Substitutions in a minibinder against Trichoderma SSCRP

The target is the SSCRP protein from Trichoderma.

Target sequence: MKARAAIALVAGLLANTSTAQTSLGELSFGSPQCGSGKLNNINAADCNTAIPQLLAAHCSGGVCSIPAATGGALESAISVLVGKCEVFIGAFADGKAVTFNEDSVQQAFPGFISQCLATSGGFGSPILISTDGVIRLVISNGQSGGG

Starting binder, 94 residues: MEKISVEFLNAKGLSEEEKERMKEEAKRVIKKVIKEEFGEEALERKEIEILISNNGRMLIAKFDDVMLDVLIKGNRLLIRKFLPDGKVIVIERR

Predicted structure:
């Protein structure tokens, strides 16, 4: 249990800051693109546990960092998996490292979770996109192809 | 025959001509991805909703109980398939 948290923190510390970095500052978000809560098997309590862990691992002094992507990927990202919730923050900035204000995402997540996991309607996994189109918040159940 | 609606997350600063070009390109990209990932027949009688973000470089498509997320840079696509059971499948194409 503590090993998972320590691994997440070590992964955050291994993020390299030697590449070019894009500072976004304060973020605004559009309307959430919600999935069907009935079918997606995402646990909201696990999400509420995962979000503080993600922010604690990647944010300091009110600023969050996403390390540069490796292997030429188009999107840089950070994530945490707790139970049946994987919380993901991605940046479409040509794989570059990105920073943004912690408060922007911290304030956005509760409404995003409550709106998309408590209501019927929509489909797939919830996505919330910043109005500049660069940052996206994604929630999934953490399963990938396993059936 | 498919029915496609296209909306912008943020259309600030876009002319009507730019919007129409971006809508047409978004439709082309999304139809290609749906055909490749789900087959030609998946386009028949589907209602497809497309959201355009990041000046056309990020597309969200919703149809049936599936959502697609497509990031575009040149001829490269990063595709995420968000399945009804909450699974996410990631594909990169050129």
């Amino acid at each position: 249990m503590k090993a998972r948290a320590a691994i997440a923190l070590v992964a955050g510390l291994l993020a390299n800051t030697s590449t070019a970095q894009t500072s976004l500052g304060e973020l605004s978000f559009g309307s959430p693109q919600c999935g069907s809560g009935k079918l997606n098997n995402i646990n909201a309590a696990d999400c509420n546990t995962a979000i503080p862990q993600l922010l604690a691992a990647h944010c300091s002094g009110g600023v969050c960092s996403i390390p540069a992507a490796t292997g030429g990927a188009l999107e840089s990202a950070i994530s945490v998996l707790v139970g049946k919730c994987e919380v993901f923050i991605g940046a479409f900035a040509d794989g570059k490292a990105v920073t943004f204000n912690e408060d922007s995402v911290q304030q956005a997540f509760p409404g995003f979770i409550s709106q998309c996991l408590a209501t019927s309607g929509g489909f797939g996994s919830p996505i919330l996109i910043s109005t500049d189109g660069v940052i996206r918040l994604v929630i999934s159940n953490g399963q990938s192809g396993g059936g | 025959m498919e029915k496609i609606s296209v909306e912008f997350l943020n259309a600030k600063g876009l002319s009507e001509e730019e919007k129409e070009r971006m809508k047409e390109e978004a439709k082309r990209v999304i139809k290609k991805v749906i055909k490749e990932e789900f087959g030609e027949e998946a386009l028949e009688r589907k209602e497809i909703e497309i959201l355009i973000s990041n000046n056309g470089r990020m597309l969200i498509a919703k149809f049936d109980d599936v959502m697609l997320d497509v990031l575009i840079k040149g001829n490269r696509l990063l595709i995420r398939k968000f399945l009804p059971d909450g699974k996410v499948i990631v594909i990169e194409r050129r």

All structures here are computed, and every change in binding reflects how a structure prediction model rates that variant's interface, not a measurement.

The first trial makes the substitution N54T in a binder loop, where Asn54 rests against the target's Gly133. Per the model, binding moves neither up nor down to any clear degree. Thr54 hydrogen bonds to the backbone of the target's Thr131, while the binder's Asp69 loses touch with the target's Ile127. The gain and loss may offset each other. The starting design remains the incumbent, the best design so far.

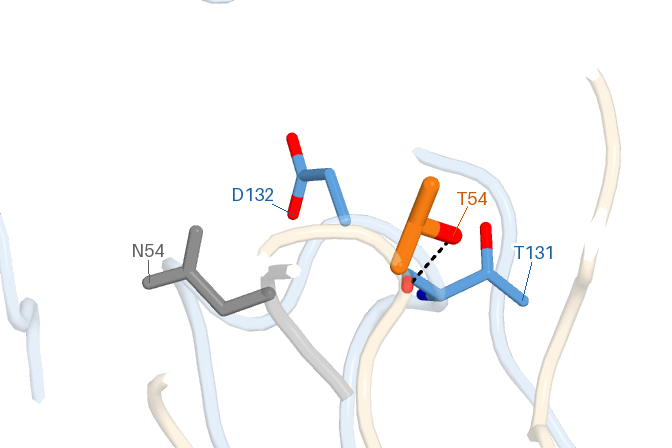
N54T near the target's Thr131 and Asp132, with the old binder laid onto the new pose, the old side chain gray, the new one orange and target residues blue. Throughout, dashed lines are the polar contacts of just the one model drawn; the description keeps to bonds found in a majority of the models.

The second trial combines M67I in binder strand 4 with F82L in strand 5. Met67 touches the target's Gln33 and Ile127, and Phe82 touches its Ser125, Ile127 and Val138. The pair yields a binder predicted to grip the target far more firmly than the incumbent. Ile67 keeps Gln33, and Leu82 sits against Ser125, Pro126 and Ile127. The binder's Leu83 gains a backbone-to-backbone hydrogen bond with Ser125, and its Asp85 a backbone hydrogen bond to the target's Asn41. Compact aliphatic side chains may let the sheet settle closer, though neither substitution can be credited alone. Both carry forward.

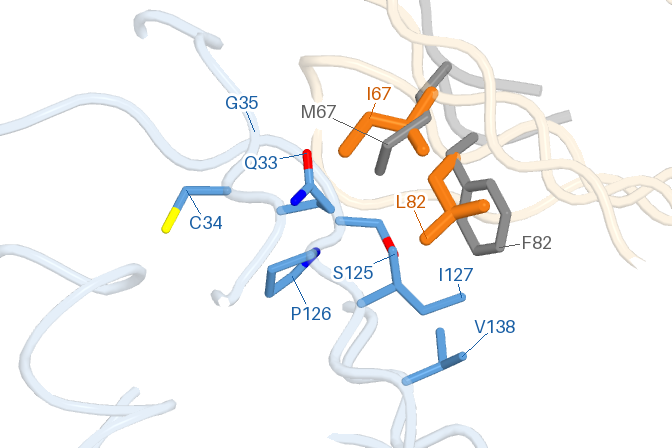
M67I and F82L with the target's Gln33, Ser125, Pro126, Ile127 and Val138.

The third trial, S53K, changes a binder loop serine that only grazes the target's Gly133. The predicted effect on target engagement is a large reduction relative to the incumbent. The model cannot place this variant with confidence, so there are no new contacts to read. Perhaps a long, charged lysine lacks room so near the target's loop. Ser53 stays.

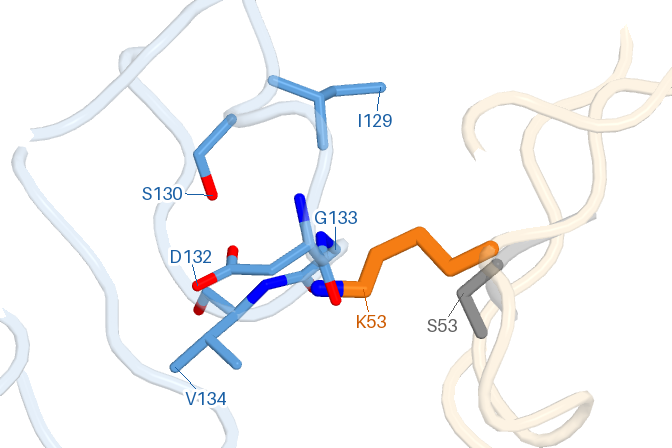
S53K laid onto the earlier design's pose, near the target's Asp132, Gly133 and Val134.

The fourth trial tries N54K next door, where the incumbent's Asn54 no longer has a consistent partner on the target. Modelled binding moves upward. Lys54 has no consistent partner either, and the binder's Leu71 loses contact with the target's Glu75, so the contacts do not explain the gain. N54K joins the incumbent.

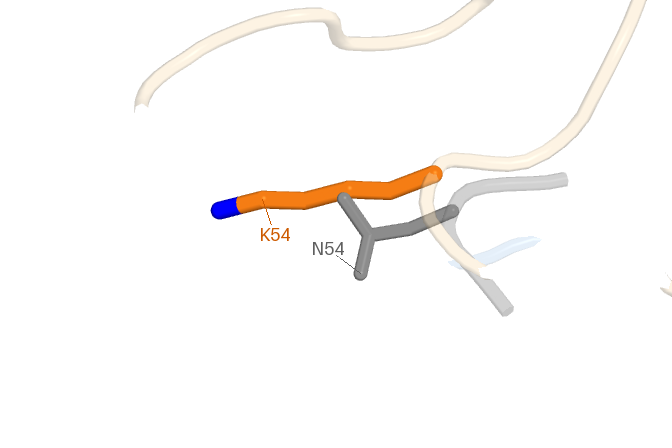
N54K, with no target residue close enough to draw.

The fifth trial makes K23R in the binder's first helix, where Lys23 has no lasting contact with the target. The resulting binder is expected to grip less firmly than the incumbent. Arg23 keeps the positive charge and likewise stays clear of the target, leaving no explanation at the interface. Lys23 is retained.

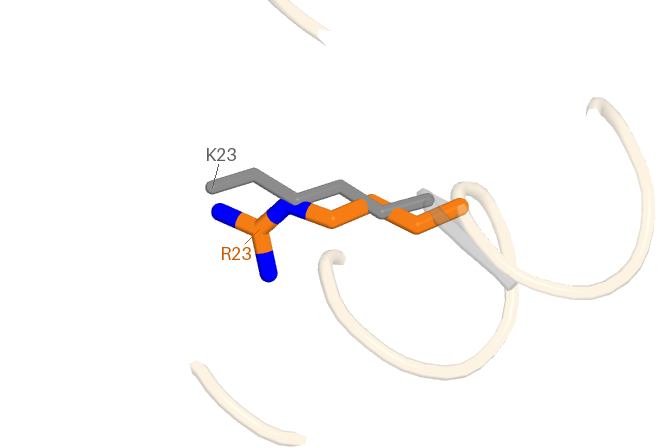
K23R, with no target residue near enough to show.

The sixth trial is V88I, in binder strand 6. Val88 lies against the target's Ser140 and makes a backbone hydrogen bond to its Ser144. Predicted engagement falls sharply relative to the incumbent. Ile88 keeps both interactions, but others shift. Some appear, such as the binder's Met58 against the target's Arg136, while the binder's Lys73 loses its salt bridge to the target's Asp94, and its Leu78 and Arg80 part from the target's Glu75 and Phe88, respectively. One extra carbon in a snug site may be enough to tilt the sheet. Val88 stays.

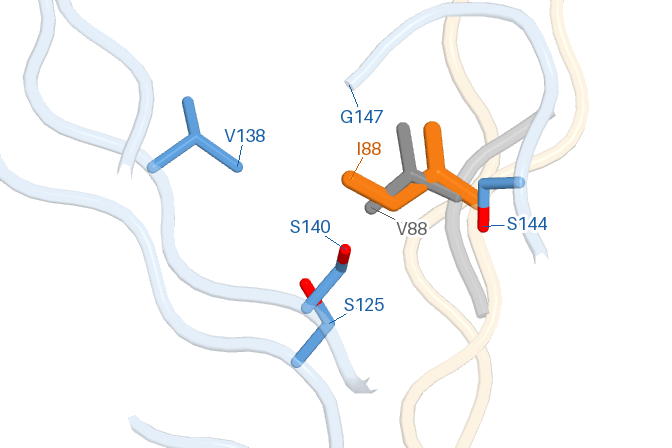
V88I among the target's Ser125, Val138, Ser140 and Ser144.

The seventh trial pairs L51P with V88I. The binder's Leu51, in strand 2, touches the target's Gln33, and Val88 meets Ser140 and Ser144 as before. Per the model, binding moves far below that of the incumbent, and no reliable arrangement of the complex emerges. Proline lacks the backbone NH that strands use for pairing and could disturb the sheet, but V88I is already costly alone, so the proline's share is unknown. Neither is kept.

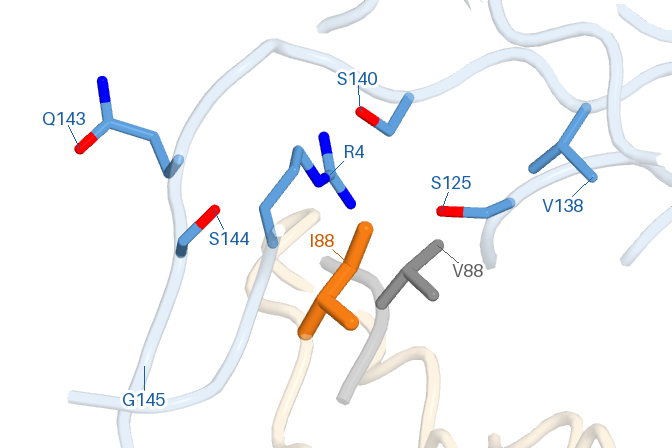
V88I from this pair, with the target's Ser125, Val138, Ser140 and Gln143.

The eighth trial combines D85L and K87S. The binder's Asp85, in a loop, makes backbone hydrogen bonds to the target's Asn41 and Asn141, and Lys87, in strand 6, lies along the target's Gln143. This binder is predicted to hold the target much less firmly than the incumbent. Leu85 still bonds to both asparagines, but Ser87 only brushes Ser125, Asn141 and Gln143. The binder's Leu82 loses the target's Pro126, although contacts form elsewhere. A greasy leucine in polar surroundings or the loss of lysine's reach could be responsible. Both are dropped.

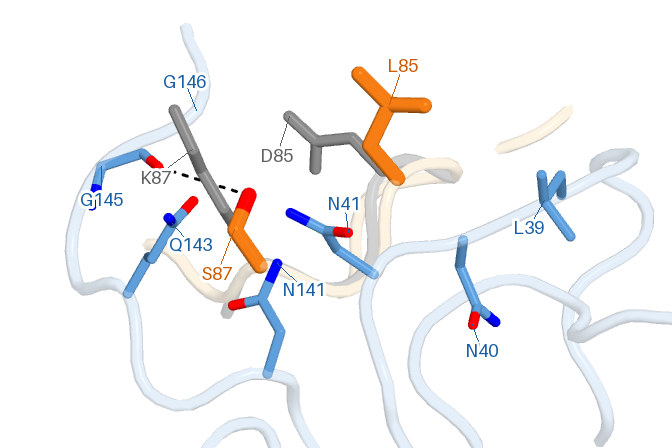
D85L and K87S near the target's Asn41, Asn141 and Gln143.

The ninth trial makes L71I and I89V. The binder's Leu71, in strand 4, sits against the target's Phe92 and Arg136, while Ile89, in strand 6, just skims its Gly145. The computed effect on engagement is a steep drop from the incumbent. Ile71 keeps its partners and adds Glu75, Val89 settles against Gly145, and the binder's Gly86 and Lys87 gain backbone hydrogen bonds to the target's Ser125. However, the binder's Leu78 leaves Glu75 and its Leu82 leaves Pro126. Altered shape at either position may shift the sheet, and neither substitution carries forward.

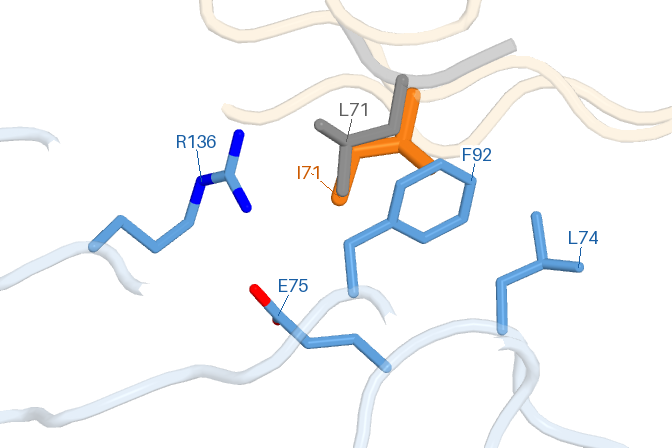
L71I with the target's Leu74, Glu75, Phe92 and Arg136.

The tenth trial is R76M, in binder strand 5. Arg76 hydrogen bonds to the backbone of the target's Gly72 and leans on its Leu74. Modelled binding moves steeply downward from the incumbent. Met76 still touches Leu74, but its side chain cannot donate a hydrogen bond. Despite some new contacts, the binder's Leu82 and Val88 also lose the target's Pro126 and Ser140, respectively. The arginine's polar tip probably anchors this edge of the interface, and Arg76 stays.

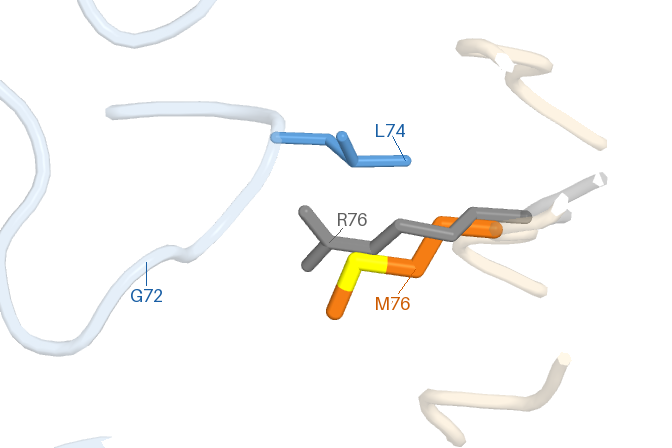
R76M beside the target's Gly72 and Leu74.

The eleventh trial joins M58L with V90E. The binder's Met58, in strand 3, contacts the target's Phe92, Gly133 and Val134. Val90, in strand 6, rests on the target's Gly147 and pairs with it backbone to backbone. The variant is predicted to grip far less firmly than the incumbent, and the model finds no dependable placement for it. Leucine's shape may fit poorly, or glutamate's charge may be unwelcome at a nonpolar contact; this trial cannot separate the two. Both are discarded.

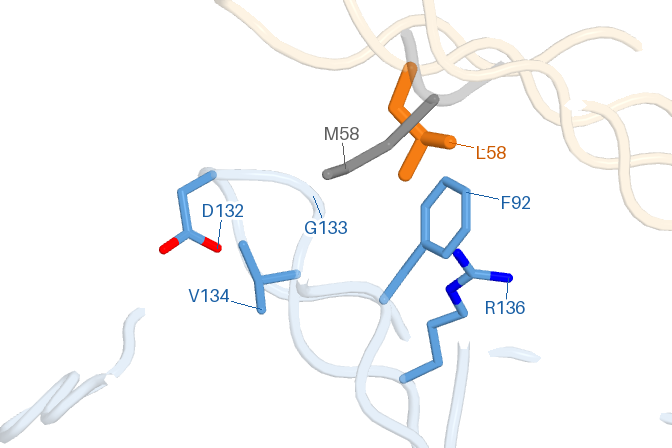
M58L near the target's Phe92, Gly133, Val134 and Arg136.

The twelfth trial makes M58V alone, replacing the same methionine that lies against the target's Phe92, Gly133 and Val134. Predicted engagement improves relative to the incumbent. Val58 keeps Phe92 and Gly133 and gives up Val134. Valine is short, branches close to the backbone and favors strands, so it plausibly supplies the nonpolar contact with less crowding. M58V carries forward.

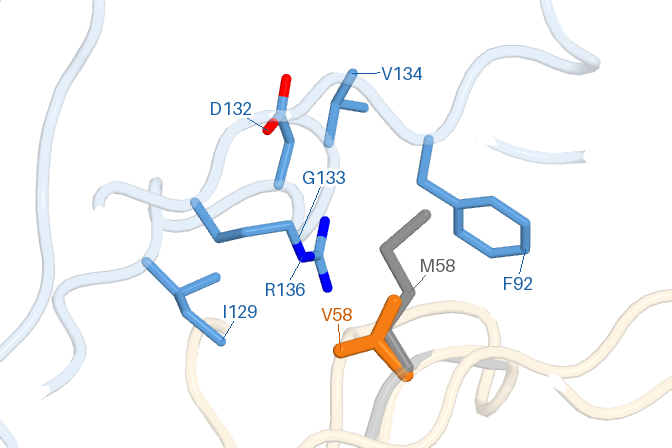
M58V with the target's Phe92, Ile129, Gly133 and Val134.

The thirteenth trial, L9V, shortens a binder loop leucine that touches the target's Thr131. Per the model, binding moves downward from the incumbent. Val9 keeps Thr131 and adds Ile129, and the binder's Ile60 gains the target's Ile127. These contacts do not account for the decline, a reminder that touching more residues need not mean a better fit. Leu9 stays.

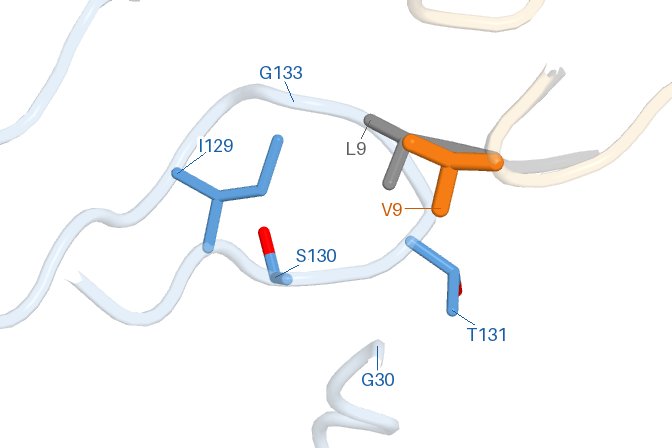
L9V near the target's Ile129, Ser130 and Thr131.

The fourteenth trial is V58N, at the binder valine resting on the target's Phe92 and Gly133. It yields a binder expected to grip less firmly than the incumbent. Asn58 trades those contacts for a hydrogen bond to the target's Arg136, and the binder's Leu51 loses the target's Gln33. The polar bond apparently fails to repay the lost nonpolar contact. Val58 is retained.

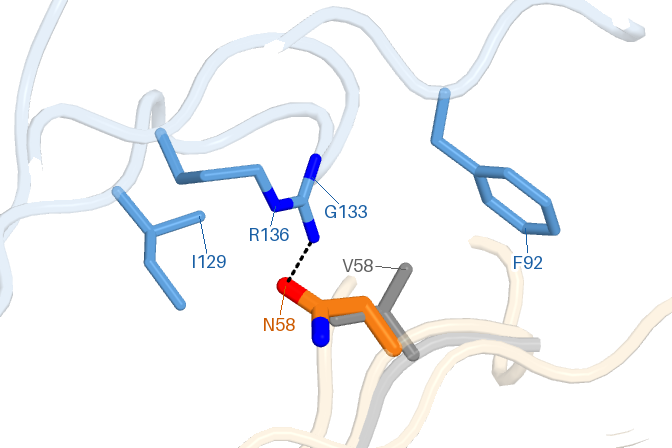
V58N with the target's Phe92, Gly133 and Arg136.

The fifteenth trial combines L9K and V88Y. The binder's Leu9 touches the target's Thr131, and its Val88 touches Ser140. Computed engagement is greatly reduced relative to the incumbent, with no trustworthy complex to inspect. A bulky tyrosine could crowd a site where even isoleucine fares poorly, but the new charge at position 9 may also contribute. Neither is adopted.

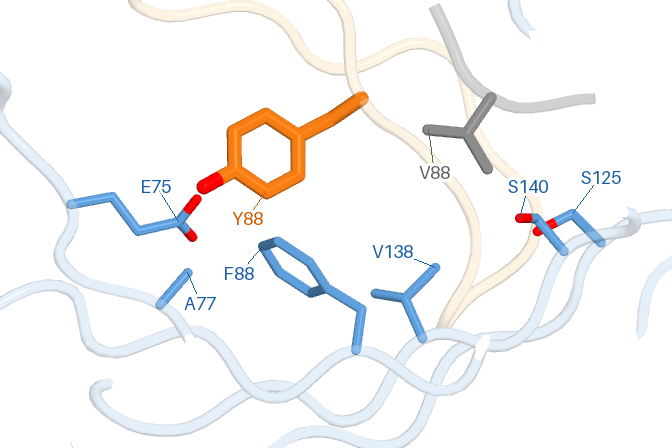
V88Y laid onto the earlier design's pose, near the target's Phe88, Ser125, Val138 and Ser140.

The sixteenth trial makes V58L, again at the binder valine against the target's Phe92 and Gly133. Modelled binding moves far downward from the incumbent. Leu58 contacts the target's Ile129 and Arg136 instead, and although other contacts appear, the binder's Asp85 loses its bond to the target's Asn41. Shape seems to matter as well as hydrophobicity: leucine's fork, farther from the backbone, may fit neither as compact valine does nor as flexible methionine can. Val58 stays.

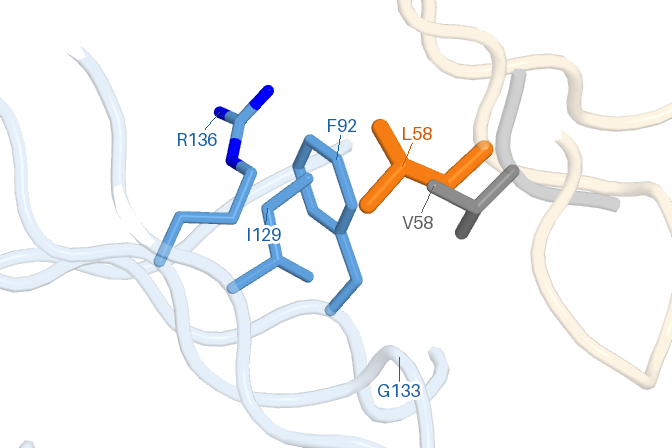
V58L with the target's Phe92, Ile129, Gly133 and Arg136.

The best design is therefore the one from the twelfth trial, carrying N54K, M58V, M67I and F82L. It is predicted to bind far better than the start, with a confidently modelled interface.

Final binder: MEKISVEFLNAKGLSEEEKERMKEEAKRVIKKVIKEEFGEEALERKEIEILISKNGRVLIAKFDDVILDVLIKGNRLLIRKLLPDGKVIVIERR

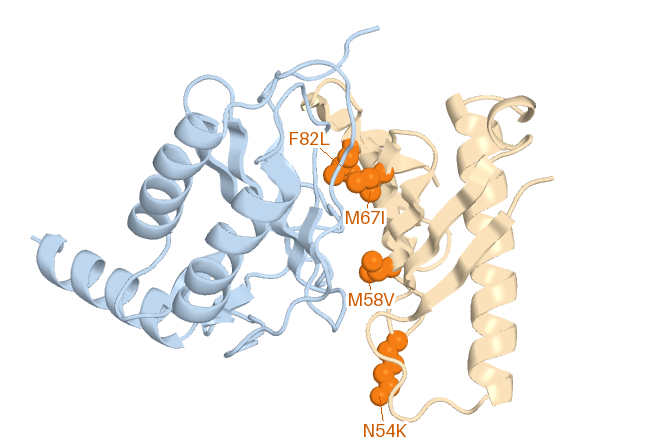
The whole final complex, with the target pale blue, the binder pale orange and side chains that differ from the start as orange spheres.

Against this target, the predictions favor a binder sheet with closely fitted aliphatic side chains. They favor valine at binder position 58 against the target's Phe92 and Gly133, and valine at 88 against its Ser140. Ile67 on the target's Gln33 and Leu82 on its Ser125, Pro126, Ile127 and Val138 are favored as a pair, accompanied by backbone pairing between the binder's Leu83 and Ser125. The binder's Leu9 is worth keeping against Thr131, as is its Leu71 against Phe92 and Arg136, though the latter is varied only in combination.

Around this core, the predictions favor a hydrogen bond donor with reach at binder position 76, where arginine meets the backbone of the target's Gly72. The binder's Asp69, Lys73 and Arg80 form salt bridges with the target's Arg136, Asp94 and Glu75, respectively, but are never varied. Lysine is preferred at binder positions 23 and 54 for reasons the contacts leave open. The predictions argue against enlarging Val88, placing leucine or asparagine at 58, placing lysine at 53, or removing the polar tip of Arg76.